# Interface edits in a minibinder designed against ribonuclease VapC

The starting design was a 64-residue minibinder modelled with two helices lying against a largely helical surface of its target, ribonuclease VapC from Actinomycetes.

Target sequence: MIYLDTSVALLSLLGQSGADEAARLILDARATEGLVSSCLLQVEMARAAHRDHFDVRAVDEFIAGVELIEIGPDVIERASVLTGEFNSLGAIHLATATLLDDPRHPVTVLTHDARLADAARSRGVGVIDPLGS

Starting design: MSIKIKKALAEIVWEIIQELFKKFEEIKNSDDDEELDKITDLIEMFLEIYVELVKEAKKEKEKN

Folding the sequences together gives this model.
């Protein structure tokens, strides 16, 4: 199962360096293991579309291919112990990913955010960064 | 601030977040870019507040 954060979602849509690799990883994940994220992803992408002036319909089409997990009390409780020097919104993404992670169906976090990547790795969660080797 | 008051505040903030998500669903496909930006900013802000309230409430519970 691939957990997608906002950094890679936006990378795939903005046409910048690494957009093609991000898009390829997203398509592969959707076709194979499944692509999941938090409901927070939709909020963050909608805000980014407004800020960066790209089409909200591109956001809707993108989100249709992602399973969105609601931000429930269990997610918030886990996020509350993850926040240390890590921001609360990133903690929500990591908390959601760790609640889904399980030995039979491991989660790999697809992110270009170094703080999220480091936090996931430190907890034994797999990480893929489209621009990292 | 007592743990009882922190829990009551957290419940209120959570209710605000739920209403903000309902509003987001109503307007997410609208042409009102300013309202969309405001609602998404508030969702992010209140989520940050809620996480901190839960964190602080757990610290006070553990002291007792």
């Amino acid at each position: 199962m691939i957990y997608l954060d906002t950094s890679v979602a936006l990378l795939s849509l903005l046409g910048q360096s690494g957009a093609d690799e991000a898009a390829r990883l997203i398509l592969d994940a959707r076709a194979t293991e499944g692509l999941v994220s938090s409901c927070l992803l939709q909020v963050e992408m909608a805000r980014a579309a407004h800020r960066d002036h790209f089409d909200v319909r591109a956001v809707d089409e993108f989100i249709a291919g992602v399973e969105l997990i609601e931000i429930g009390p269990d997610v918030i409780e886990r996020a509350s112990v993850l926040t240390g020097e890590f921001n609360s919104l990133g903690a929500i993404h990591l908390a959601t990913a760790t609640l889904l992670d399980d030995p039979r169906h491991p989660v790999t976090v697809l992110t270009h955010d170094a703080r999220l990547a480091d936090a996931a790795r430190s907890r034994g969660v797999g990480v893929i960064d489209p621009l990292g080797s | 601030m007592s743990i009882k008051i922190k829990k009551a505040l957290a419940e209120i903030v959570w209710e605000i977040i739920q209403e903000l998500f309902k509003k987001f669903e109503e307007i997410k496909n609208s042409d009102d870019d300013e309202e969309l930006d405001k609602i998404t900013d508030l969702i992010e802000m209140f989520l940050e507040i809620y996480v901190e309230l839960v964190k602080e409430a757990k610290k006070e519970k553990e002291k007792n």

All structures and outcomes described here were predicted by a model, and none was measured.

Helix 2 of the binder supplied most of the interface. Its early acidic residues, Asp33, Asp37, Asp41 and Glu44, faced target His50 and Arg47. Further along, binder Leu47 and Val51 covered a nonpolar patch that included target Ile71, Ile76 and Ile92, and binder Lys58 formed a salt bridge with target Glu77. From helix 1, Phe21 and Phe24 rested against target Val43. Each variant was made from, and compared with, the best design so far, called the parent.

1. F24V gave a predicted loss. The phenylalanine ring had spanned target Gln42, Val43 and Ala46, whereas valine kept no stable contact, probably because it was too short to reach this helix. New contacts elsewhere, including binder Phe21 with target Cys39, did not compensate, and the edit was dropped.

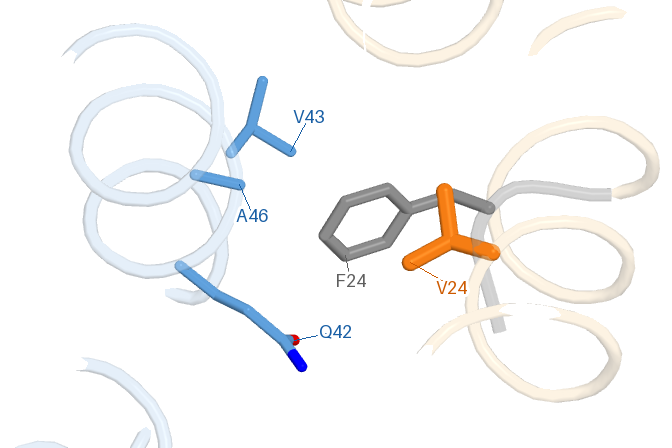
F24V beside target Gln42, Val43 and Ala46, with the old side chain in gray, the new one in orange and target residues in blue. In every panel, a dashed line is a polar contact in that particular model; only those that persist from model to model count as bonds in the text.

2. D41S, E44V and K58Y together ranked about level with the parent, which was kept. Ser41 and Val44 gave up the salt bridges to target Arg47, although valine still touched that residue and target Leu89. Tyr58 replaced the salt bridge to target Glu77 with a hydrogen bond. Removing a negative charge near the target's own Glu44 may have balanced these losses.

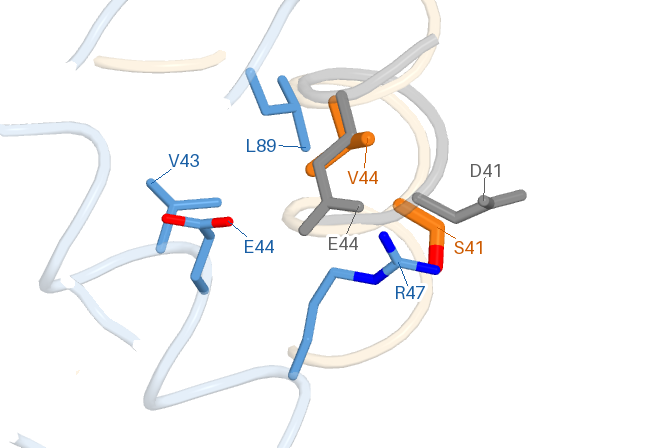
E44V and D41S with target Val43, Glu44, Arg47 and Leu89.

3. L47N with K58R was predicted to be tolerated, without a gain, and was not adopted. The polar Asn47 kept contact with target Ile92 but lost Ile71, which binder Trp14 now touched. Arg58 traded the salt bridge to target Glu77 for hydrogen bonding with target Ser80, including its backbone. A cost from one edit could have masked a benefit from the other.

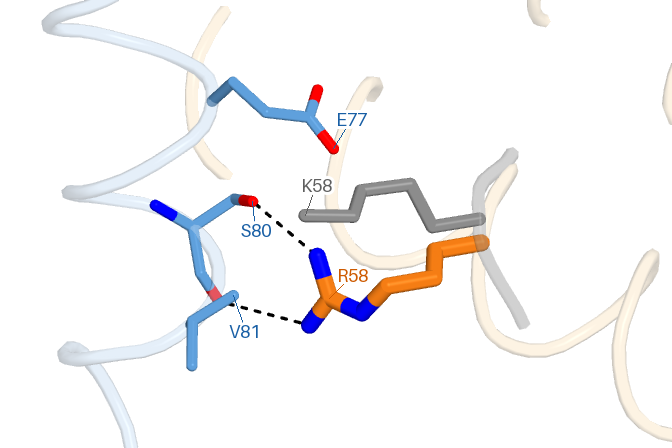
K58R with target Glu77, Ser80 and Val81.

4. The variant carrying I43M and E52Y scored below the parent and was discarded. Methionine lay against target Val43 as isoleucine had, and binder position 52 had no persistent target contact with either side chain. The contacts did not explain the loss.

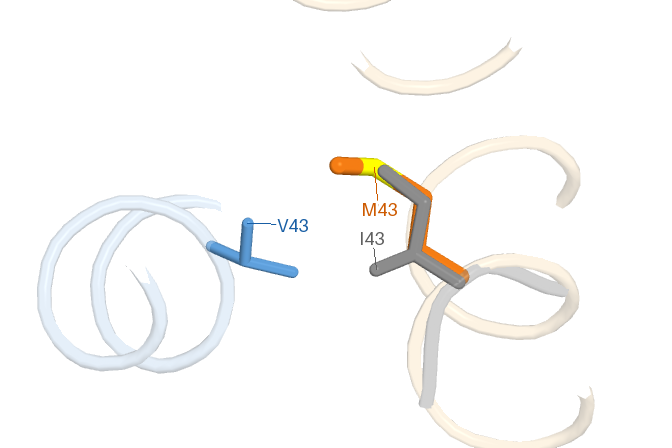
I43M next to target Val43.

5. D33E left predicted affinity essentially unchanged, and the parent stayed. Aspartate at this early position in helix 2 had rested against target His50, while the longer glutamate, with the same charge, only grazed it. That contact therefore seemed to contribute little.

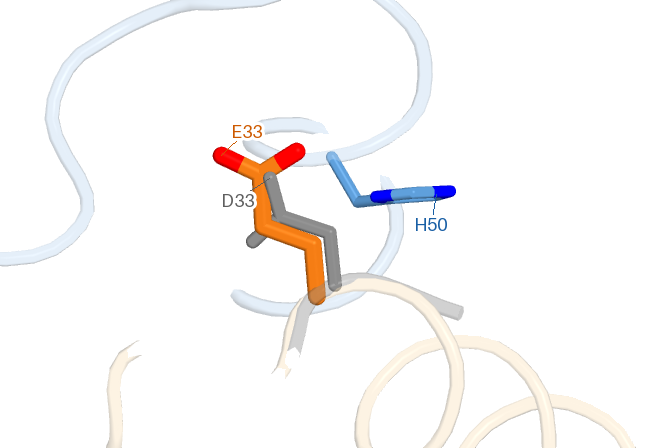
D33E next to target His50.

6. F24M, T40D and V54L in combination produced neither a predicted gain nor a loss, and none was kept. The binder shifted on the target. Met24 retained only Ala46 of the ring's target partners, Asp40 formed salt bridges with target Arg47 and Arg51, and Leu54 left target Ile76 while reaching Thr83 and Ile92. Binder Asp41 lost its salt bridge to target Arg47, and binder Lys7 gained one to target Glu77. The new pose apparently exchanged one set of interactions for a comparable one.

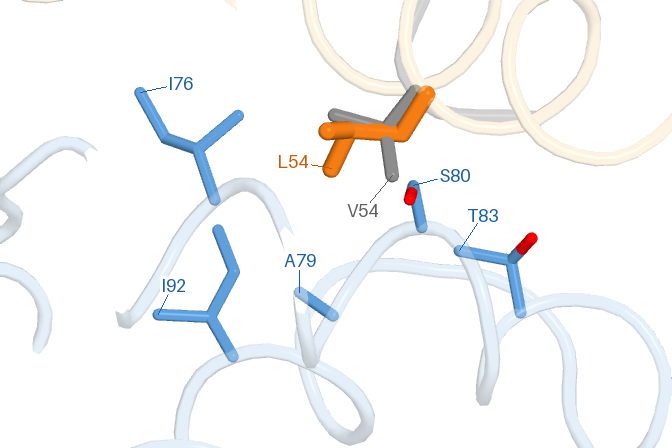
V54L with target Ile76, Ala79, Ser80, Thr83 and Ile92, the old binder overlaid on the new pose.

7. Combining F24L, E44D and L47H caused a large predicted loss, so the parent was retained. The variant could not be placed reliably on the target, leaving its contacts unknown. The edits removed the ring beside target Val43, shortened the acid paired with target Arg47 and put a polar ring where leucine had met target Ile71 and Ile92. Any of these could have contributed.

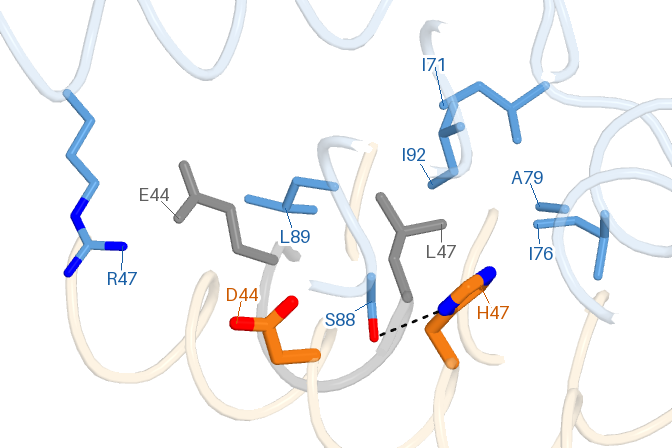
L47H and E44D with target Arg47, Ile71, Ile76, Ala79, Ser88, Leu89 and Ile92.

8. I43Y scored on a par with the parent and was not carried forward. Tyrosine kept the contact with target Val43, suggesting room for a larger side chain but no reward for it. Nearby, target His50 lost contact with binder Asp37, gained one with binder Leu36 and hydrogen-bonded to binder Asp33.

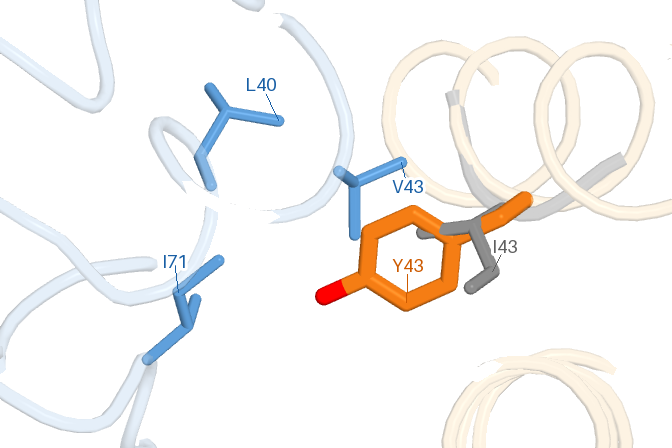
I43Y with target Leu40, Val43 and Ile71.

9. D33N, L47A and Y50K were jointly predicted to be damaging and were rejected. Asn33 added a hydrogen bond to target His50, and Lys50 preserved the tyrosine's contact with target Ile76. Ala47, however, lost target Ile71 and only brushed Leu89 and Ile92. Poorer filling of the nonpolar patch was a plausible cause, although no edit was isolated.

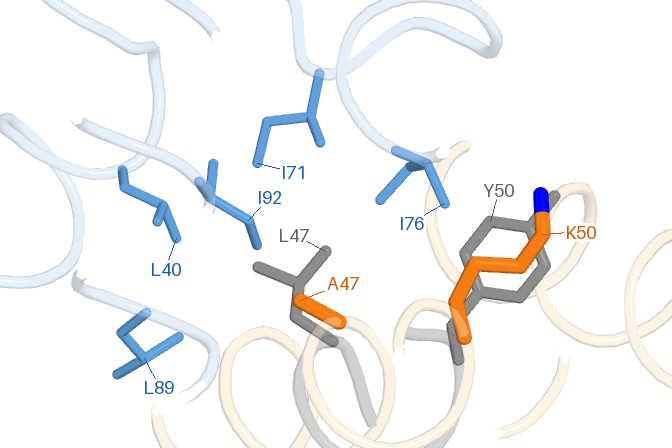
L47A and Y50K with target Leu40, Ile71, Ile76, Leu89 and Ile92.

10. D37N gave a predicted gain, and this variant became the parent. Asparagine sat against target His50 just as aspartate had, and binder Lys55 picked up a contact with target Ser80. A neutral amide may be less costly to shield from water than a carboxylate, but the contacts alone offered little explanation.

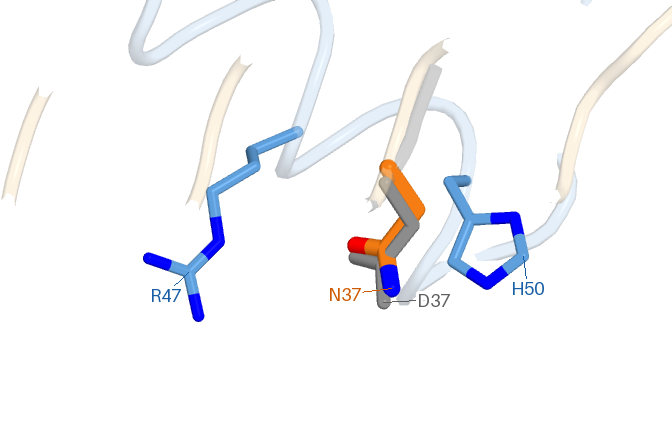
D37N with target Arg47 and His50.

11. With E44H, predicted affinity was lower, and glutamate was retained. Histidine touched target Glu44, Arg47 and Leu89 but did not replace the salt bridge to Arg47, and binder Asp41 also lost its packing against that arginine. Because valine had been tolerated here among the edits of variant 2, the missing bridge may not have been the whole cause. The bulkier polar ring may also have fitted poorly.

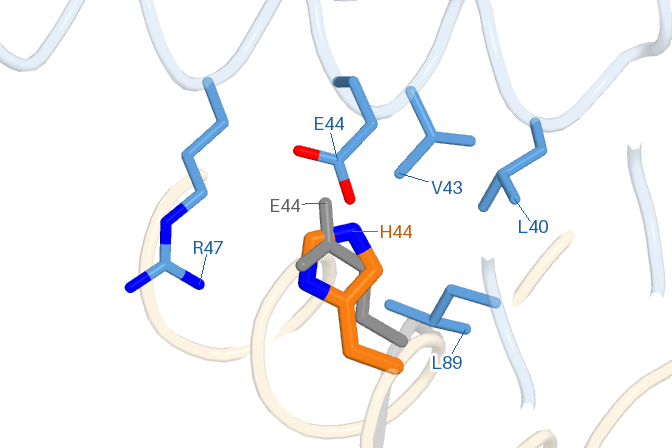
E44H with target Leu40, Val43, Glu44, Arg47 and Leu89.

12. W14F made no appreciable difference to the ranking, and the parent stood. In that parent, Trp14 of helix 1 touched target Ile76, whereas the smaller phenylalanine lay against the target loop at Gly72 and Pro73. Either aromatic ring appeared adequate here.

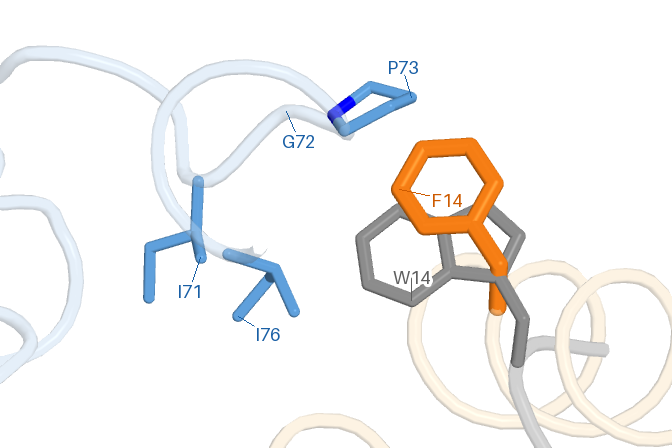
W14F with target Ile71, Gly72, Pro73 and Ile76.

13. T40A with K58R ranked higher, and both edits were carried forward. Ala40 kept contact with target Arg47 but gave up target Val43, which binder Glu44 now touched. Arg58 again exchanged the salt bridge to target Glu77 for hydrogen bonding with target Ser80, a role suited to its broad guanidinium group. Binder Glu25 also gained a hydrogen bond to target Gln42. Neither edit was tested alone, so the gain belonged to the pair.

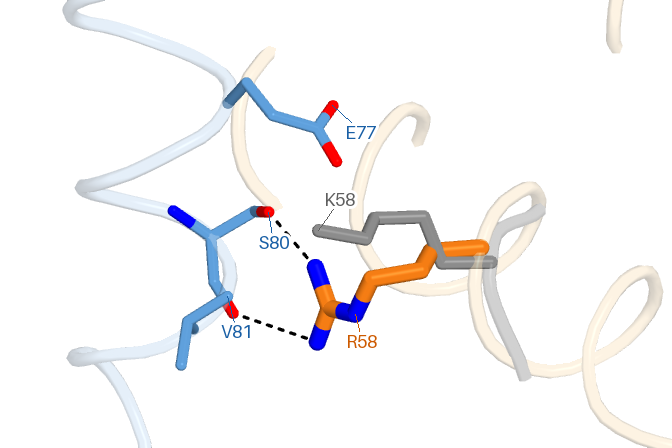
K58R beside target Glu77, Ser80 and Val81.

14. L47F scored below the new parent and was dropped. Phenylalanine kept leucine's contacts with target Ile71 and Ile92 and added Leu40 and Ile76. Touching more of the target thus did not help, possibly because the rigid ring crowded a site that leucine fitted comfortably.

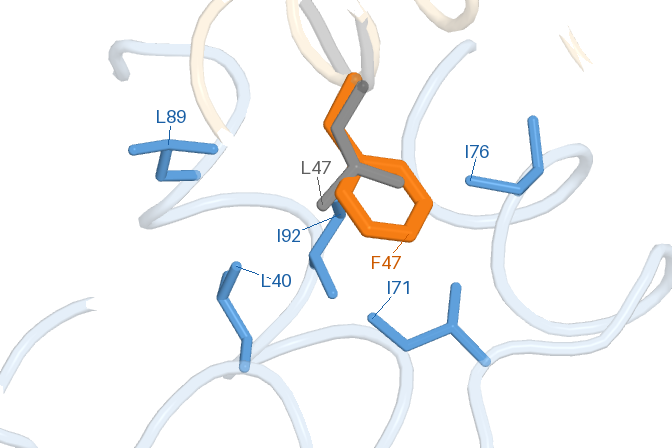
L47F with target Leu40, Ile71, Ile76, Leu89 and Ile92.

15. K6Y, W14F and D41K together were predicted to be advantageous, and all three entered the parent. Binder position 6 made no lasting target contact before or after, and the ring at position 14 moved from target Gly72 to Pro73. Lys41 stayed against target Arg47 without the aspartate's salt bridge, while binder Asn37 gained a hydrogen bond to that arginine and binder Leu36 reached target Val56. These additions may have outweighed the seemingly unfavorable charge reversal. W14F alone had been neutral in an earlier parent, and the source of the gain remained unresolved.

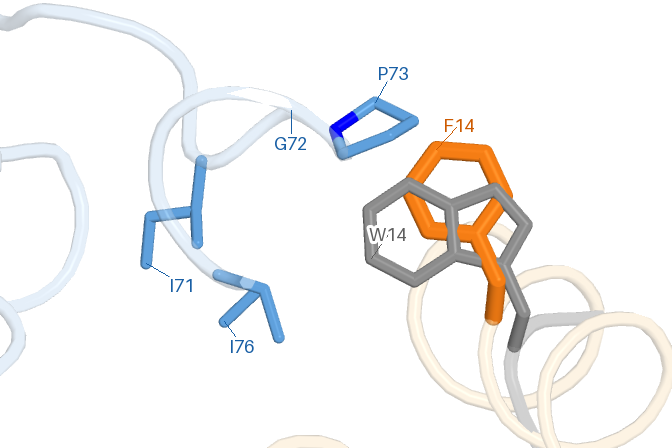
W14F beside target Ile71, Gly72, Pro73 and Ile76.

16. K28R with D33L ranked alongside the parent and was not adopted. Arg28 hydrogen-bonded to target Gln42 in place of the lysine's salt bridge to target Asp60. Leu33 met target Val56, whereas aspartate had only skimmed target His50. The new nonpolar contact may have offset the lost charge pair.

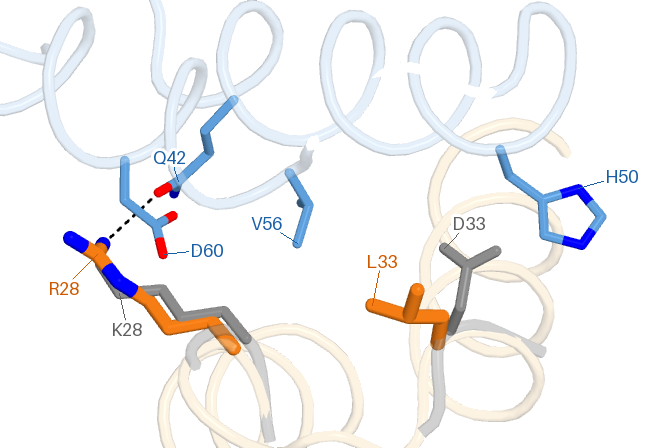
K28R and D33L with target Gln42, His50, Val56 and Asp60.

17. E48I was predicted to be tolerated but brought no gain, leaving the parent in place. Isoleucine lay against target Ser88 and Leu89 as glutamate had, suggesting that this contact did not depend on charge.

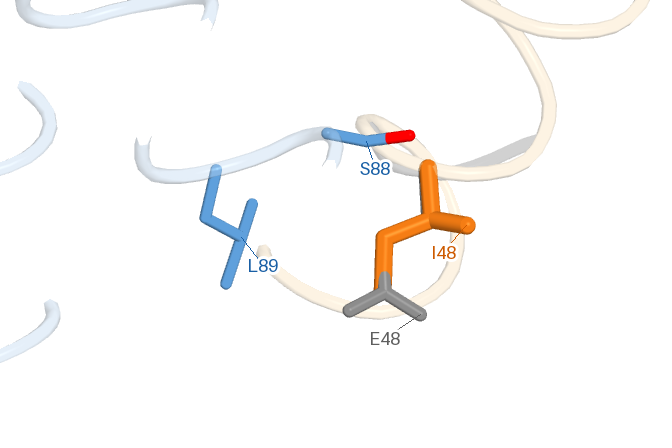
E48I with target Ser88 and Leu89.

18. F14W with F24P ranked far lower and was rejected. Trp14 touched target Ile71 and Gly72 instead of Pro73, while Pro24 held none of the phenylalanine's contacts. Binder Glu25, Glu34 and Leu36 also lost interactions with target Gln42, His50 and Val56, respectively. Proline was the likelier cause, since it tends to disrupt helices and the two rings at position 14 had ranked alike in variant 12.

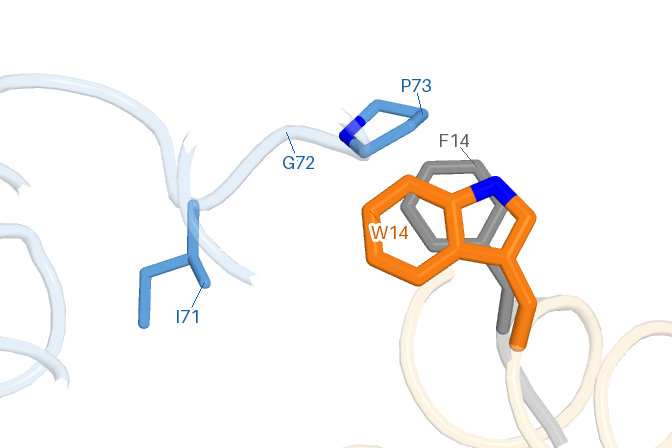
F14W with target Ile71, Gly72 and Pro73.

The best design was variant 15, which carried K6Y, W14F, D37N, T40A, D41K and K58R. It ranked far higher than the starting design, and its interface was predicted with confidence.

Final design: MSIKIYKALAEIVFEIIQELFKKFEEIKNSDDDEELNKIAKLIEMFLEIYVELVKEARKEKEKN

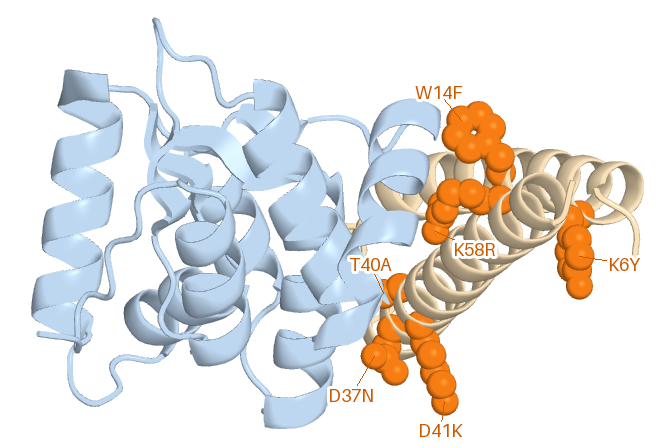
The final complex, with the target in pale blue, the binder in pale orange and side chains that differ from the start as orange spheres.

The predictions favored a binder that covered two nonpolar areas of VapC. At target Val43 and Ala46, they favored a large hydrophobic side chain at binder position 24, with phenylalanine retained and methionine tolerated in a combination that shifted the pose. At target Ile71 and Ile92, they favored a medium-sized residue at binder position 47, where leucine was never bettered. Binder Phe21 and Val51 also made broad contacts in these areas but were never edited.

Around this core, the preferred binder had a neutral amide at position 37, beside target His50 and Arg47, and kept glutamate at 44 paired with that arginine. Alanine at 40 was favored jointly with arginine at 58, which hydrogen-bonded to target Ser80, and Tyr6, Phe14 and Lys41 were favored as a set. Binder positions 14, 33 and 48 accepted alternatives, and the starting salt bridges from 41 and 58 appeared dispensable. The predictions argued against valine at 24, histidine at 44 and phenylalanine at 47. On the weaker evidence of combined edits, they also disfavored proline at 24, alanine or histidine at 47, and the pairing of Met43 with Tyr52.